The target was an ANR family transcriptional regulator from Gammaproteobacteria.

Target sequence: MSRRPKVDRDVLEEAYRKAAETAAAMERSGNYARAGELWGEAAKQAVTLKQREWCNMRKTYCKTWQGKREKRQ

Starting nanobody, numbered sequentially along the chain: QVQLQESGGGLVQAGGSLRLSCAASGTTFIADFMGWYRQAPGKERELVAGIMSDGRTFYADSVKSRFTISRDNAKNTVYLQMNSLKPEDTAVYYCAAGSNSEGGSLYWGQGTQVTVSS

Modelled complex:
Amino acid sequence: MSRRPKVDRDVLEEAYRKAAETAAAMERSGNYARAGELWGEAAKQAVTLKQREWCNMRKTYCKTWQGKREKRQ
Amino acid sequence: QVQLQESGGGLVQAGGSLRLSCAASGTTFIADFMGWYRQAPGKERELVAGIMSDGRTFYADSVKSRFTISRDNAKNTVYLQMNSLKPEDTAVYYCAAGSNSEGGSLYWGQGTQVTVSS
């Protein structure tokens, strides 16, 4: 007998996609300080290790560039 | 669906240089991020350097000014030039790539050994 956790997983995947898209949109706008925070929140919603490591990488990228781009906002 | 193939690893003396290459194949994959991670014995895998599709780069503090990442768009290839190598740079180096699809995920290659002897 197999377990079908797909419904719960679909909800979790949707939450991840929304959190990651929110961070990505903020990053595209050039607000890297806020985007880094949002990538941290998206990492908490990650369903897989690969998704979490993506968020961690984006957060590091945002930290690198936040001092260089924040004044454009 | 993306395949990452690292090359350029090996044994080098401290103070020396080495250049890593990684080609991404699987022609439908368009990476937003390409970069390098490394894992030394007894340590967690760590980000070394990254380069985004718009050309922006970022580095771990431990390798700044010694390592340079670059990308050849025509070859879908990322490079890591490693200068002034130290024994503590000894690790398995992993090529990494990812895109924003489905919120985003990061993928790694199989790794190439870099050993820096004192």
């Amino acid at each position: 007998m197999s377990r079908r956790p797909k419904v719960d997983r679909d909800v979790l995947e949707e939450a991840y996609r929304k959190a990651a898209e929110t961070a990505a949109a903020m990053e595209r706008s050039g607000n890297y300080a806020r985007a880094g925070e949002l990538w941290g929140e998206a990492a908490k919603q990650a369903v897989t290790l690969k998704q979490r490591e993506w968020c961690n990488m984006r957060k590091t990228y945002c930290k690198t560039w936040q001092g260089k781009r924040e004044k454009r906002q | 669906q993306v395949q990452l193939q690292e090359s350029g690893g090996g044994l080098v003396q401290a103070g020396g240089s080495l250049r890593l290459s990684c080609a991404a194949s699987g022609t439908t994959f368009i990476a937003d991020f390409m970069g390098w991670y490394r894992q030394a014995p007894g340590k967690e895998r760590e980000l070394v350097a990254g380069i985004m599709s718009d050309g922006r780069t970022f580095y771990a503090d431990s390798v700044k000014s010694r390592f340079t990442i670059s990308r050849d768009n025509a070859k879908n290839t990322v490079y890591l030039q490693m200068n002034s190598l130290k024994p503590e740079d000894t690790a398995v180096y992993y090529c990494a790539a990812g895109s924003n699809s489905e919120g985003g995920s990061l993928y790694w290659g199989q790794g190439t050994q870099v050993t820096v002897s004192s």

All structures and effects on binding described here were computed rather than measured.

## Variant 1: G103L/L106V

With G103L/L106V, the binder was predicted to hold the target far less firmly. In the starting CDR3, the Gly103 backbone hydrogen-bonded to target Tyr16 and Trp54, while Leu106 made a backbone hydrogen bond with target Lys50 and lay against Glu53 and Trp54. The variant could not be placed reliably, perhaps because leucine crowded a closely fitting loop.

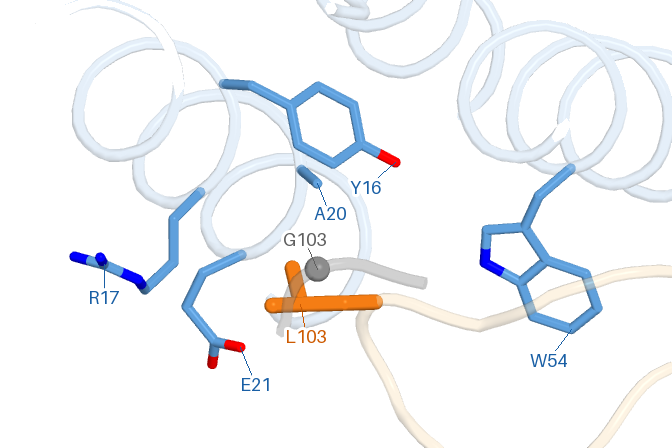
G103L near target Tyr16 and Trp54, with the old side chain gray, the new one orange and target residues blue. Here and below, any dashes link polar atoms that lie close in one sampled model; the discussion ignores those that don't recur across predictions.

## Variant 2: M52Y/R56N

The affinity prediction for M52Y/R56N was a steep decline from the working design. In CDR2, Met52 had rested on target Arg58 and Tyr61, and Arg56 on target Tyr61 and Trp65, with a hydrogen bond to Tyr32. No dependable binding mode emerged. Long, flexible side chains may suit this aromatic patch better than a rigid ring and a short amide.

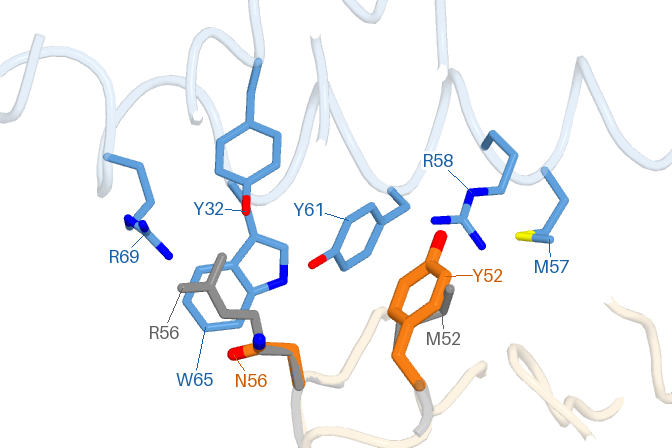
M52Y/R56N overlaid on the earlier pose, near target Arg58, Tyr61 and Trp65.

## Variant 3: D54N/F58L

Introduced into the binder, D54N/F58L severely compromised predicted affinity. Binder Asp54 had only grazed target Tyr61, whereas Phe58 packed against target Tyr61 and Thr64. Losing the ring seemed the likelier cause, but the variant's placement was too uncertain to tell.

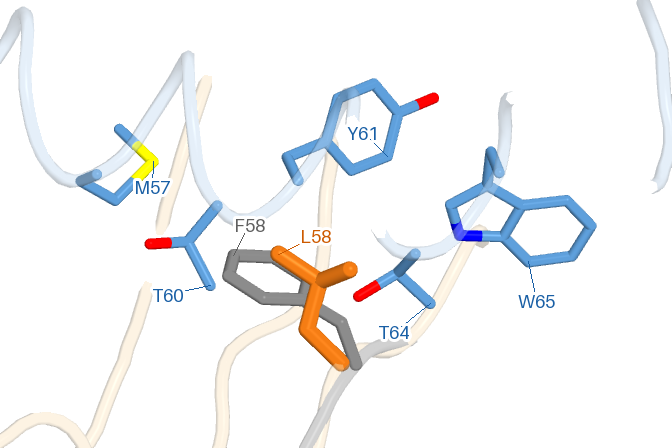
F58L overlaid on the earlier pose, beside target Tyr61 and Thr64.

## Variant 4: F33Y/S105Y

In a word, the prediction for F33Y/S105Y was worse. In CDR1, Tyr33 kept phenylalanine's contacts with target Trp54 and Met57. Binder position 105 moved from target Lys50 to Gln51, and binder Asn100 gained contact with target Trp54. A hydroxyl near that hydrophobic patch may have been costly, though the contacts gave no clear explanation.

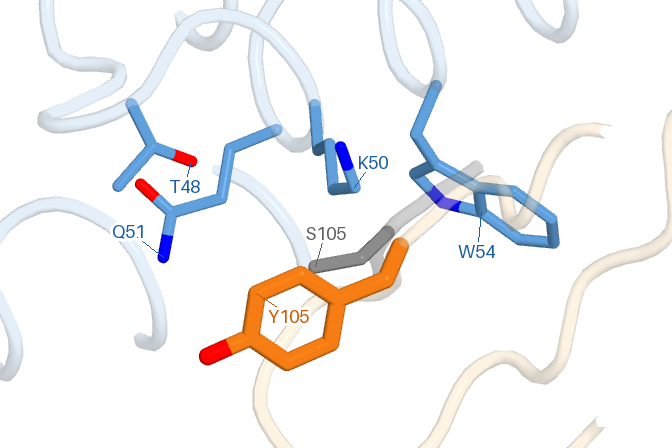
S105Y with target Lys50, Gln51 and Trp54.

## Variant 5: G98Y/S99N

Relative to the working design, G98Y/S99N made the nanobody a much poorer predicted binder. Both original CDR3 residues had only brushed target Trp54, and the variant gave no trustworthy complex. Their small size may have mattered for loop shape or clearance.

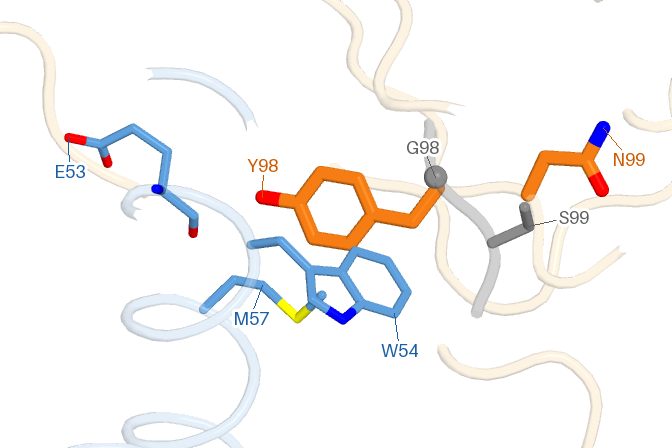
G98Y/S99N superimposed on the earlier pose, near target Trp54 and Met57.

## Variant 6: F33Y/G98L

As a result of F33Y/G98L, predicted affinity decreased. The binder adopted a different pose, with both positions leaving target Trp54. Its Tyr33 met target Met26 and hydrogen-bonded to Asn31, while its Leu98 lay against target Ala25 and Met26. The added bulk may have disfavored the original fit.

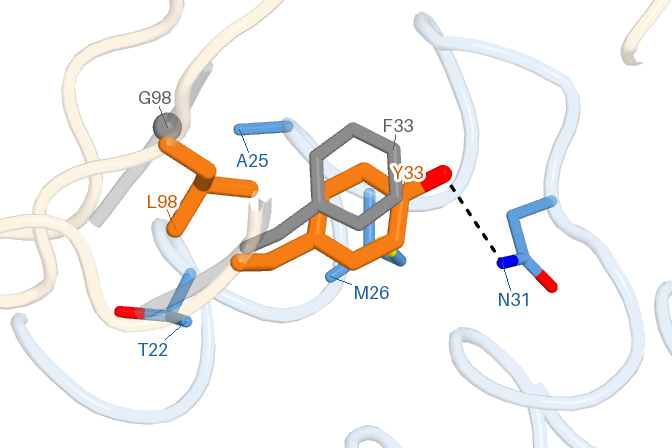
F33Y/G98L near target Ala25, Met26 and Asn31, with the old binder laid onto the new pose.

## Variant 7: F33Y/F58M

With F33Y/F58M, the modelled grip on the target was much weaker. The two binder phenylalanines had covered target Trp54, Met57, Tyr61 and Thr64, a stripe along one helix. No reliable pose remained, possibly because both ends of this packing were disturbed together.

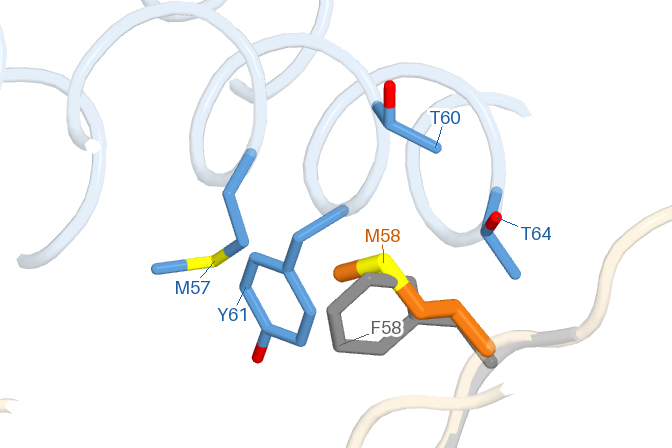
F58M on the earlier pose, beside target Met57, Tyr61 and Thr64.

## Variant 8: R56V/L106D

For R56V/L106D, computed affinity fell far below that of the working design. The complex was uncertain, but valine could not supply a side-chain hydrogen bond like that from binder Arg56 to target Tyr32. Aspartate would also put a negative charge where binder Leu106 had touched target Glu53.

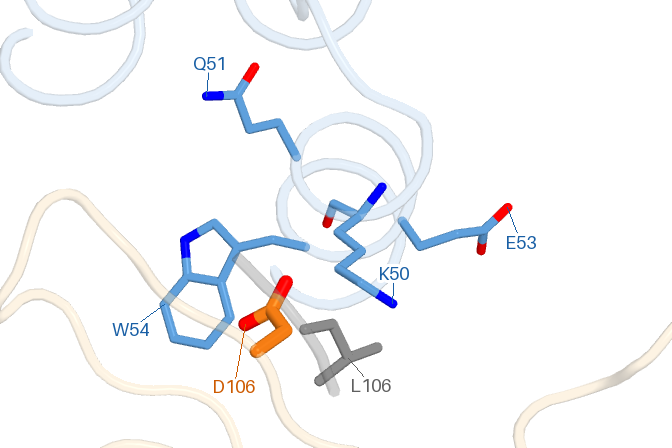
L106D on the earlier pose, near target Lys50, Glu53 and Trp54.

## Variant 9: S99G/G104S

Introducing S99G/G104S greatly reduced expected affinity. Binder Ser99 had skimmed target Trp54, and the Gly104 backbone had hydrogen-bonded to target Tyr16. The variant had no convincing placement. Adding one glycine and removing another may have changed the conformations open to CDR3.

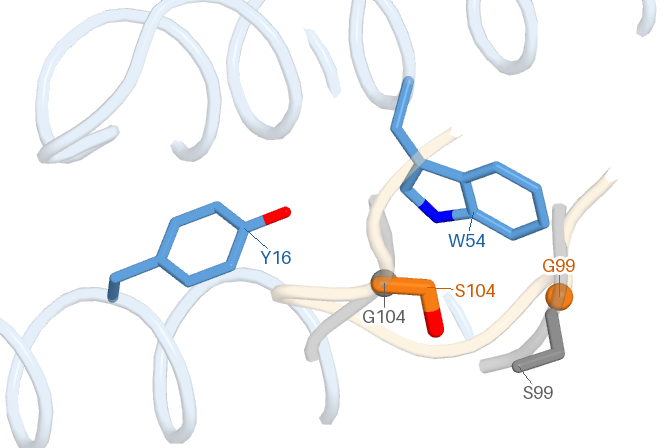
S99G/G104S overlaid on the earlier pose, with target Tyr16 and Trp54.

## Variant 10: N100M/E102W

The one-word prediction for N100M/E102W was better. Binder Asn100 had scarcely reached target Trp54 and Arg58, whereas Met100 packed against target Ala20, Glu21 and Trp54. Binder Glu102 had formed a salt bridge with target Arg17, but Trp102 found no lasting partner, and binder Gly103 lost its backbone hydrogen bonds to the target.

Methionine's flexible, nonpolar side chain plausibly outweighed these losses, although neither substitution was tested alone. Both were carried into the working design.

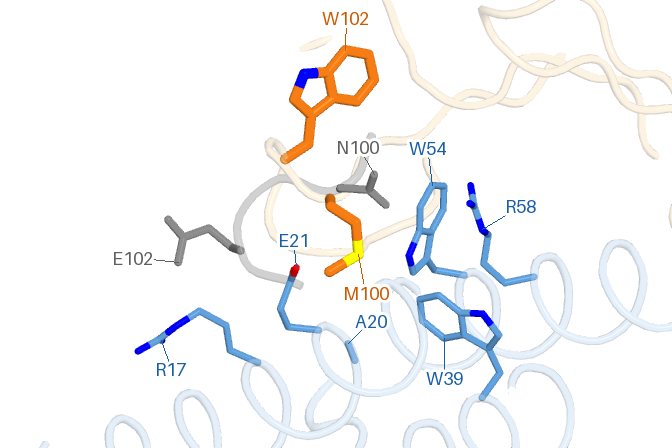
N100M/E102W with target Arg17, Ala20, Glu21 and Trp54.

## Variant 11: A31F/M100E

Compared with the new working design, A31F/M100E was a far poorer predicted binder. Binder Ala31 had made no steady contact, and the variant could not be positioned with confidence. Glutamate in place of binder Met100 would bring charge against target Ala20 and Trp54 and might repel Glu21.

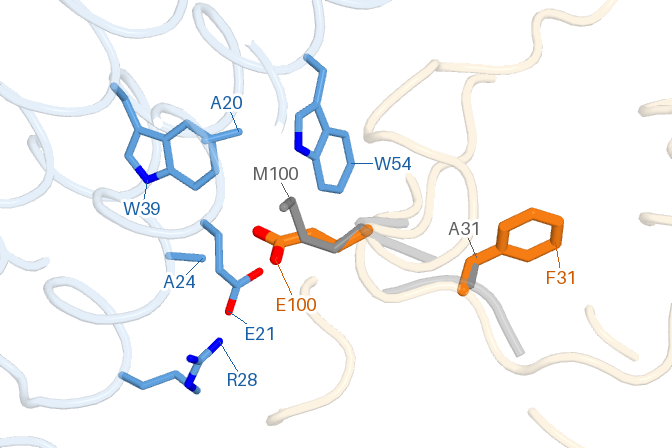
A31F/M100E on the earlier pose, near target Ala20, Glu21 and Trp54.

## Variant 12: F33Y/F58W

Following F33Y/F58W, computed affinity dropped sharply. Binder Tyr33 still met target Trp54 and Met57, but the pose shifted. In the working design, Phe58 had spanned target Met57, Thr60, Tyr61 and Thr64. Trp58 kept only Tyr61 and Thr64, suggesting that the larger ring fitted the helix less well.

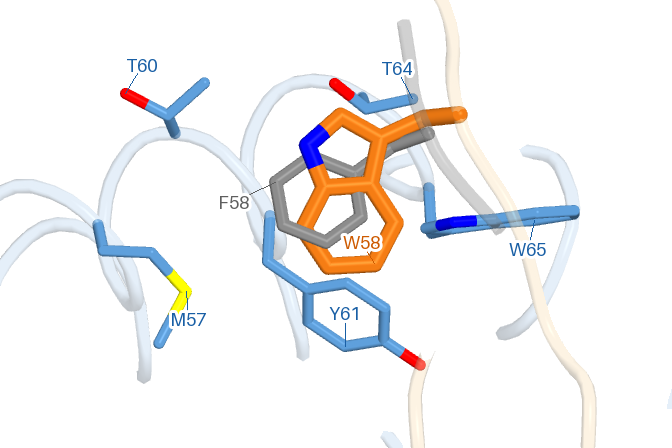
F58W beside target Met57, Thr60, Tyr61 and Thr64.

## Variant 13: G98S/G103R

With G98S/G103R, the binder was expected to hold on much less firmly. Its Gly98 had lightly touched target Trp54, and its Gly103 target Tyr16 and Gln51. No credible pose was found, which again suggested that CDR3 glycines mattered beyond their direct contacts.

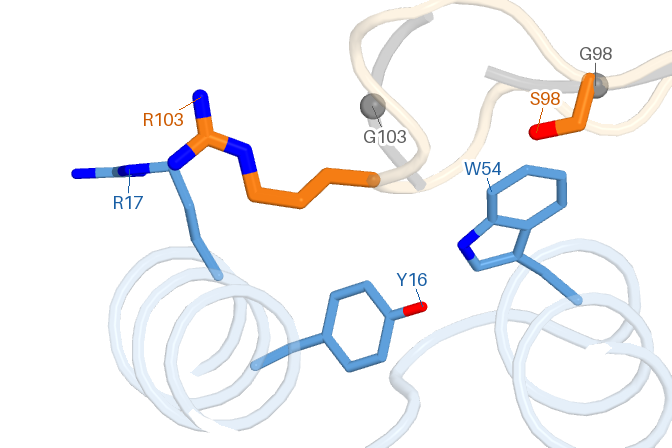
G98S/G103R superimposed on the earlier pose, near target Tyr16, Arg17 and Trp54.

## Variant 14: R56K/L106D

The affinity forecast for R56K/L106D was a large decline. Binder Arg56 had hydrogen-bonded to target Tyr32 and Tyr61 and lain against Tyr61 and Trp65. Lysine kept the charge but lacked the flat guanidinium group, while binder Asp106 again risked repelling target Glu53. Without a reliable structure, both explanations remained tentative.

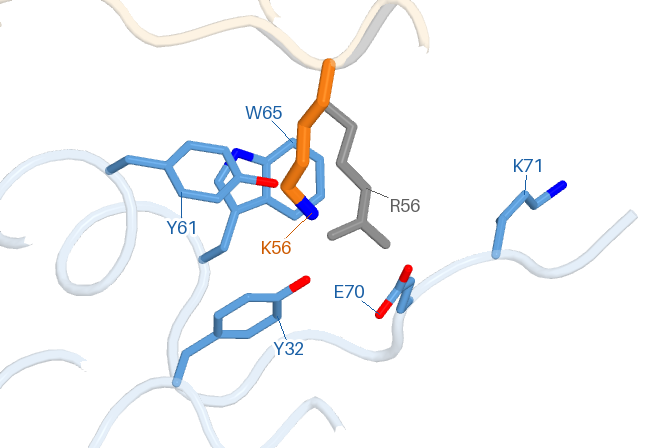
R56K on the earlier pose, with target Tyr32, Tyr61 and Trp65.

## Variant 15: G104W/S105L

Placed in the binder, G104W/S105L compromised predicted affinity. Binder Trp104 kept the backbone hydrogen bond to target Tyr16 and added packing on Tyr16, Arg17, Ala20, Glu21 and Trp54. Binder Leu105 touched target Lys50 and Gln51, and binder Trp108 also reached Lys50. However, binder Phe33, Met100 and Tyr107 lost target Trp54, Ala20 and Lys50, respectively. The new bulk apparently displaced more useful packing.

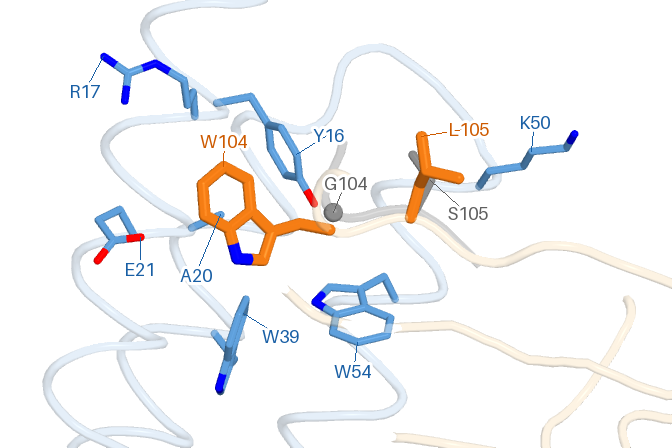
G104W/S105L with target Tyr16, Ala20, Lys50 and Trp54.

## Variant 16: S105R/L106F

Put briefly, S105R/L106F was predicted to be far worse. Binder Ser105 had sat against target Lys50, where arginine could bring charge repulsion. Phenylalanine may also have fitted poorly in leucine's place beside target Glu53 and Trp54. The modelled complex was too doubtful to separate these possibilities.

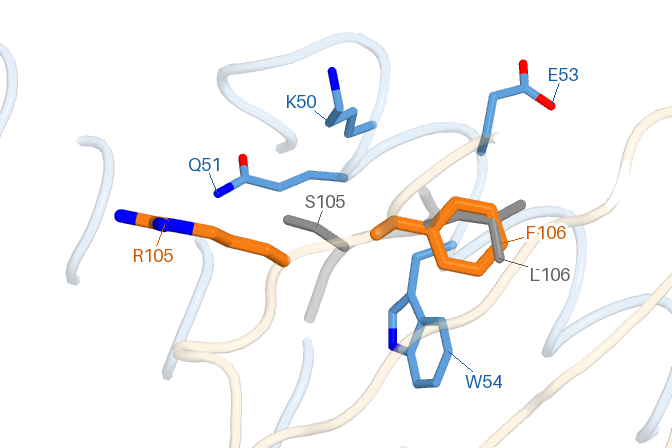
S105R/L106F overlaid on the earlier pose, near target Lys50, Glu53 and Trp54.

## Variant 17: S99W/S105V

Against the working design, S99W/S105V gave a poorer predicted binder. Binder Trp99 only grazed target Trp54, as serine had, and Val105 made looser contact than serine with target Lys50. Binder Phe33, Met100 and Tyr107 lost the same contacts as in variant 15, with little apparent compensation.

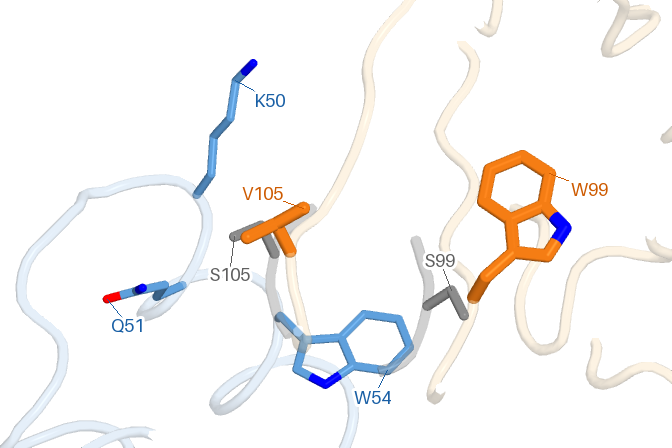
S99W/S105V with target Lys50, Gln51 and Trp54.

## Variant 18: F33V/L106R

As a result of F33V/L106R, predicted affinity increased. The smaller binder Val33 still packed against target Trp54 and Met57, while Arg106 had no steady contact. Binder Met100, Gly104 and Ser105 also lost their links to target Ala20, Tyr16 and Lys50, respectively.

In exchange, framework Glu44 formed a salt bridge with target Arg52, framework Leu47 reached target Met57, and binder Met100 met target Arg58. The interface seemed to shift some of its load from CDR3 to the framework, though neither substitution could be credited alone. Both joined the working design.

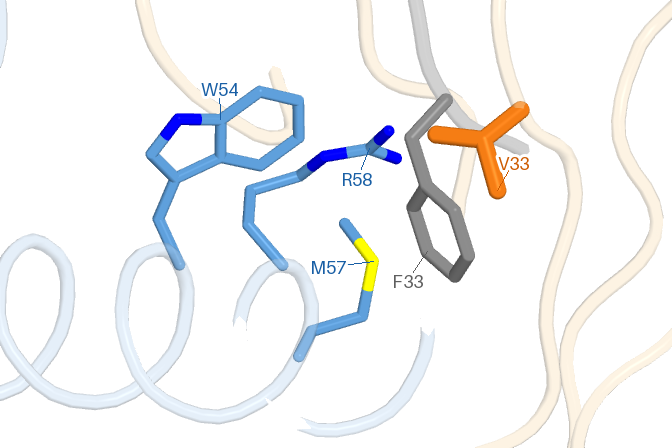
F33V beside target Trp54, Met57 and Arg58.

## Variant 19: V33F/R56N

With V33F/R56N, the binder was predicted to hold the target far more weakly. Its Arg56 had hydrogen-bonded to target Tyr61 and rested against Tyr61 and Trp65, and the variant had no dependable pose. Asparagine was probably too short for that role, although restoring binder Phe33 might also have upset the fit at target Trp54 and Met57.

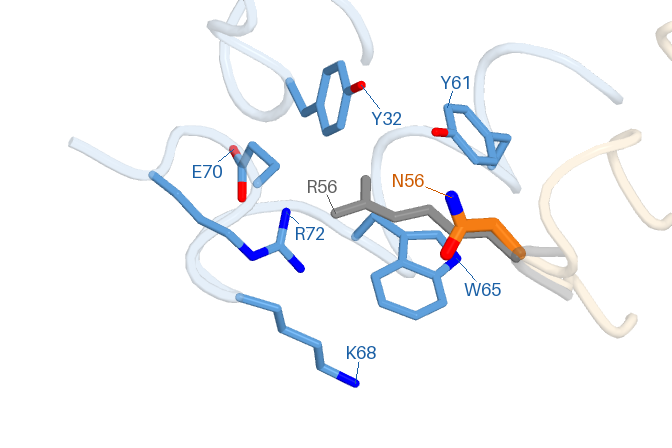
R56N on the earlier pose, near target Tyr32, Tyr61 and Trp65.

## The resulting design and what the predictions favored

The best design was variant 18, carrying F33V/N100M/E102W/L106R. It had a confidently modelled interface and was predicted to bind far better than the starting nanobody.

Final sequence: QVQLQESGGGLVQAGGSLRLSCAASGTTFIADVMGWYRQAPGKERELVAGIMSDGRTFYADSVKSRFTISRDNAKNTVYLQMNSLKPEDTAVYYCAAGSMSWGGSRYWGQGTQVTVSS

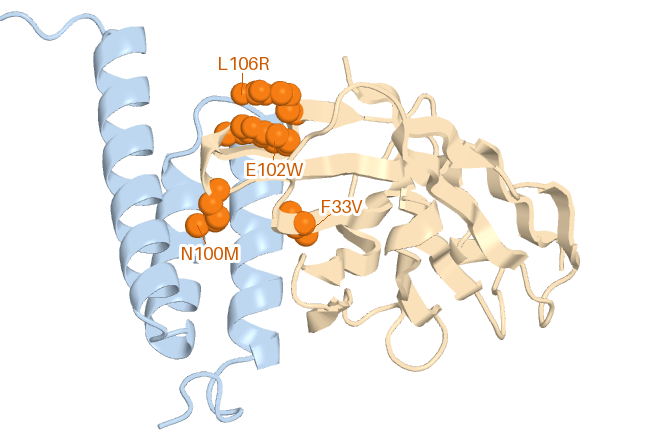
The whole final complex, with the target pale blue, the binder pale orange and the side chains of F33V/N100M/E102W/L106R as orange spheres.

The predictions favored nonpolar packing along the target helix from Trp54 to Trp65, carried by binder Val33, Leu47, Met52 and Phe58. Binder Arg56 lay against target Tyr61 and Trp65, and the binder's Thr57 backbone hydrogen-bonded to Trp65. A flexible, nonpolar Met100 in CDR3 reached target Ala24 and Arg58, while framework Glu44 and Arg45 paired with target Arg52 and Glu53.

Because substitutions came in pairs, preferences at single binder positions remained inferences. The predictions favored keeping arginine at 56, phenylalanine at 58, glycine at 98, 103 and 104, and serine at 99 and 105. They disfavored every variant with tyrosine at 33, an acidic residue at 100 or 106, or extra bulk at those glycine and serine positions.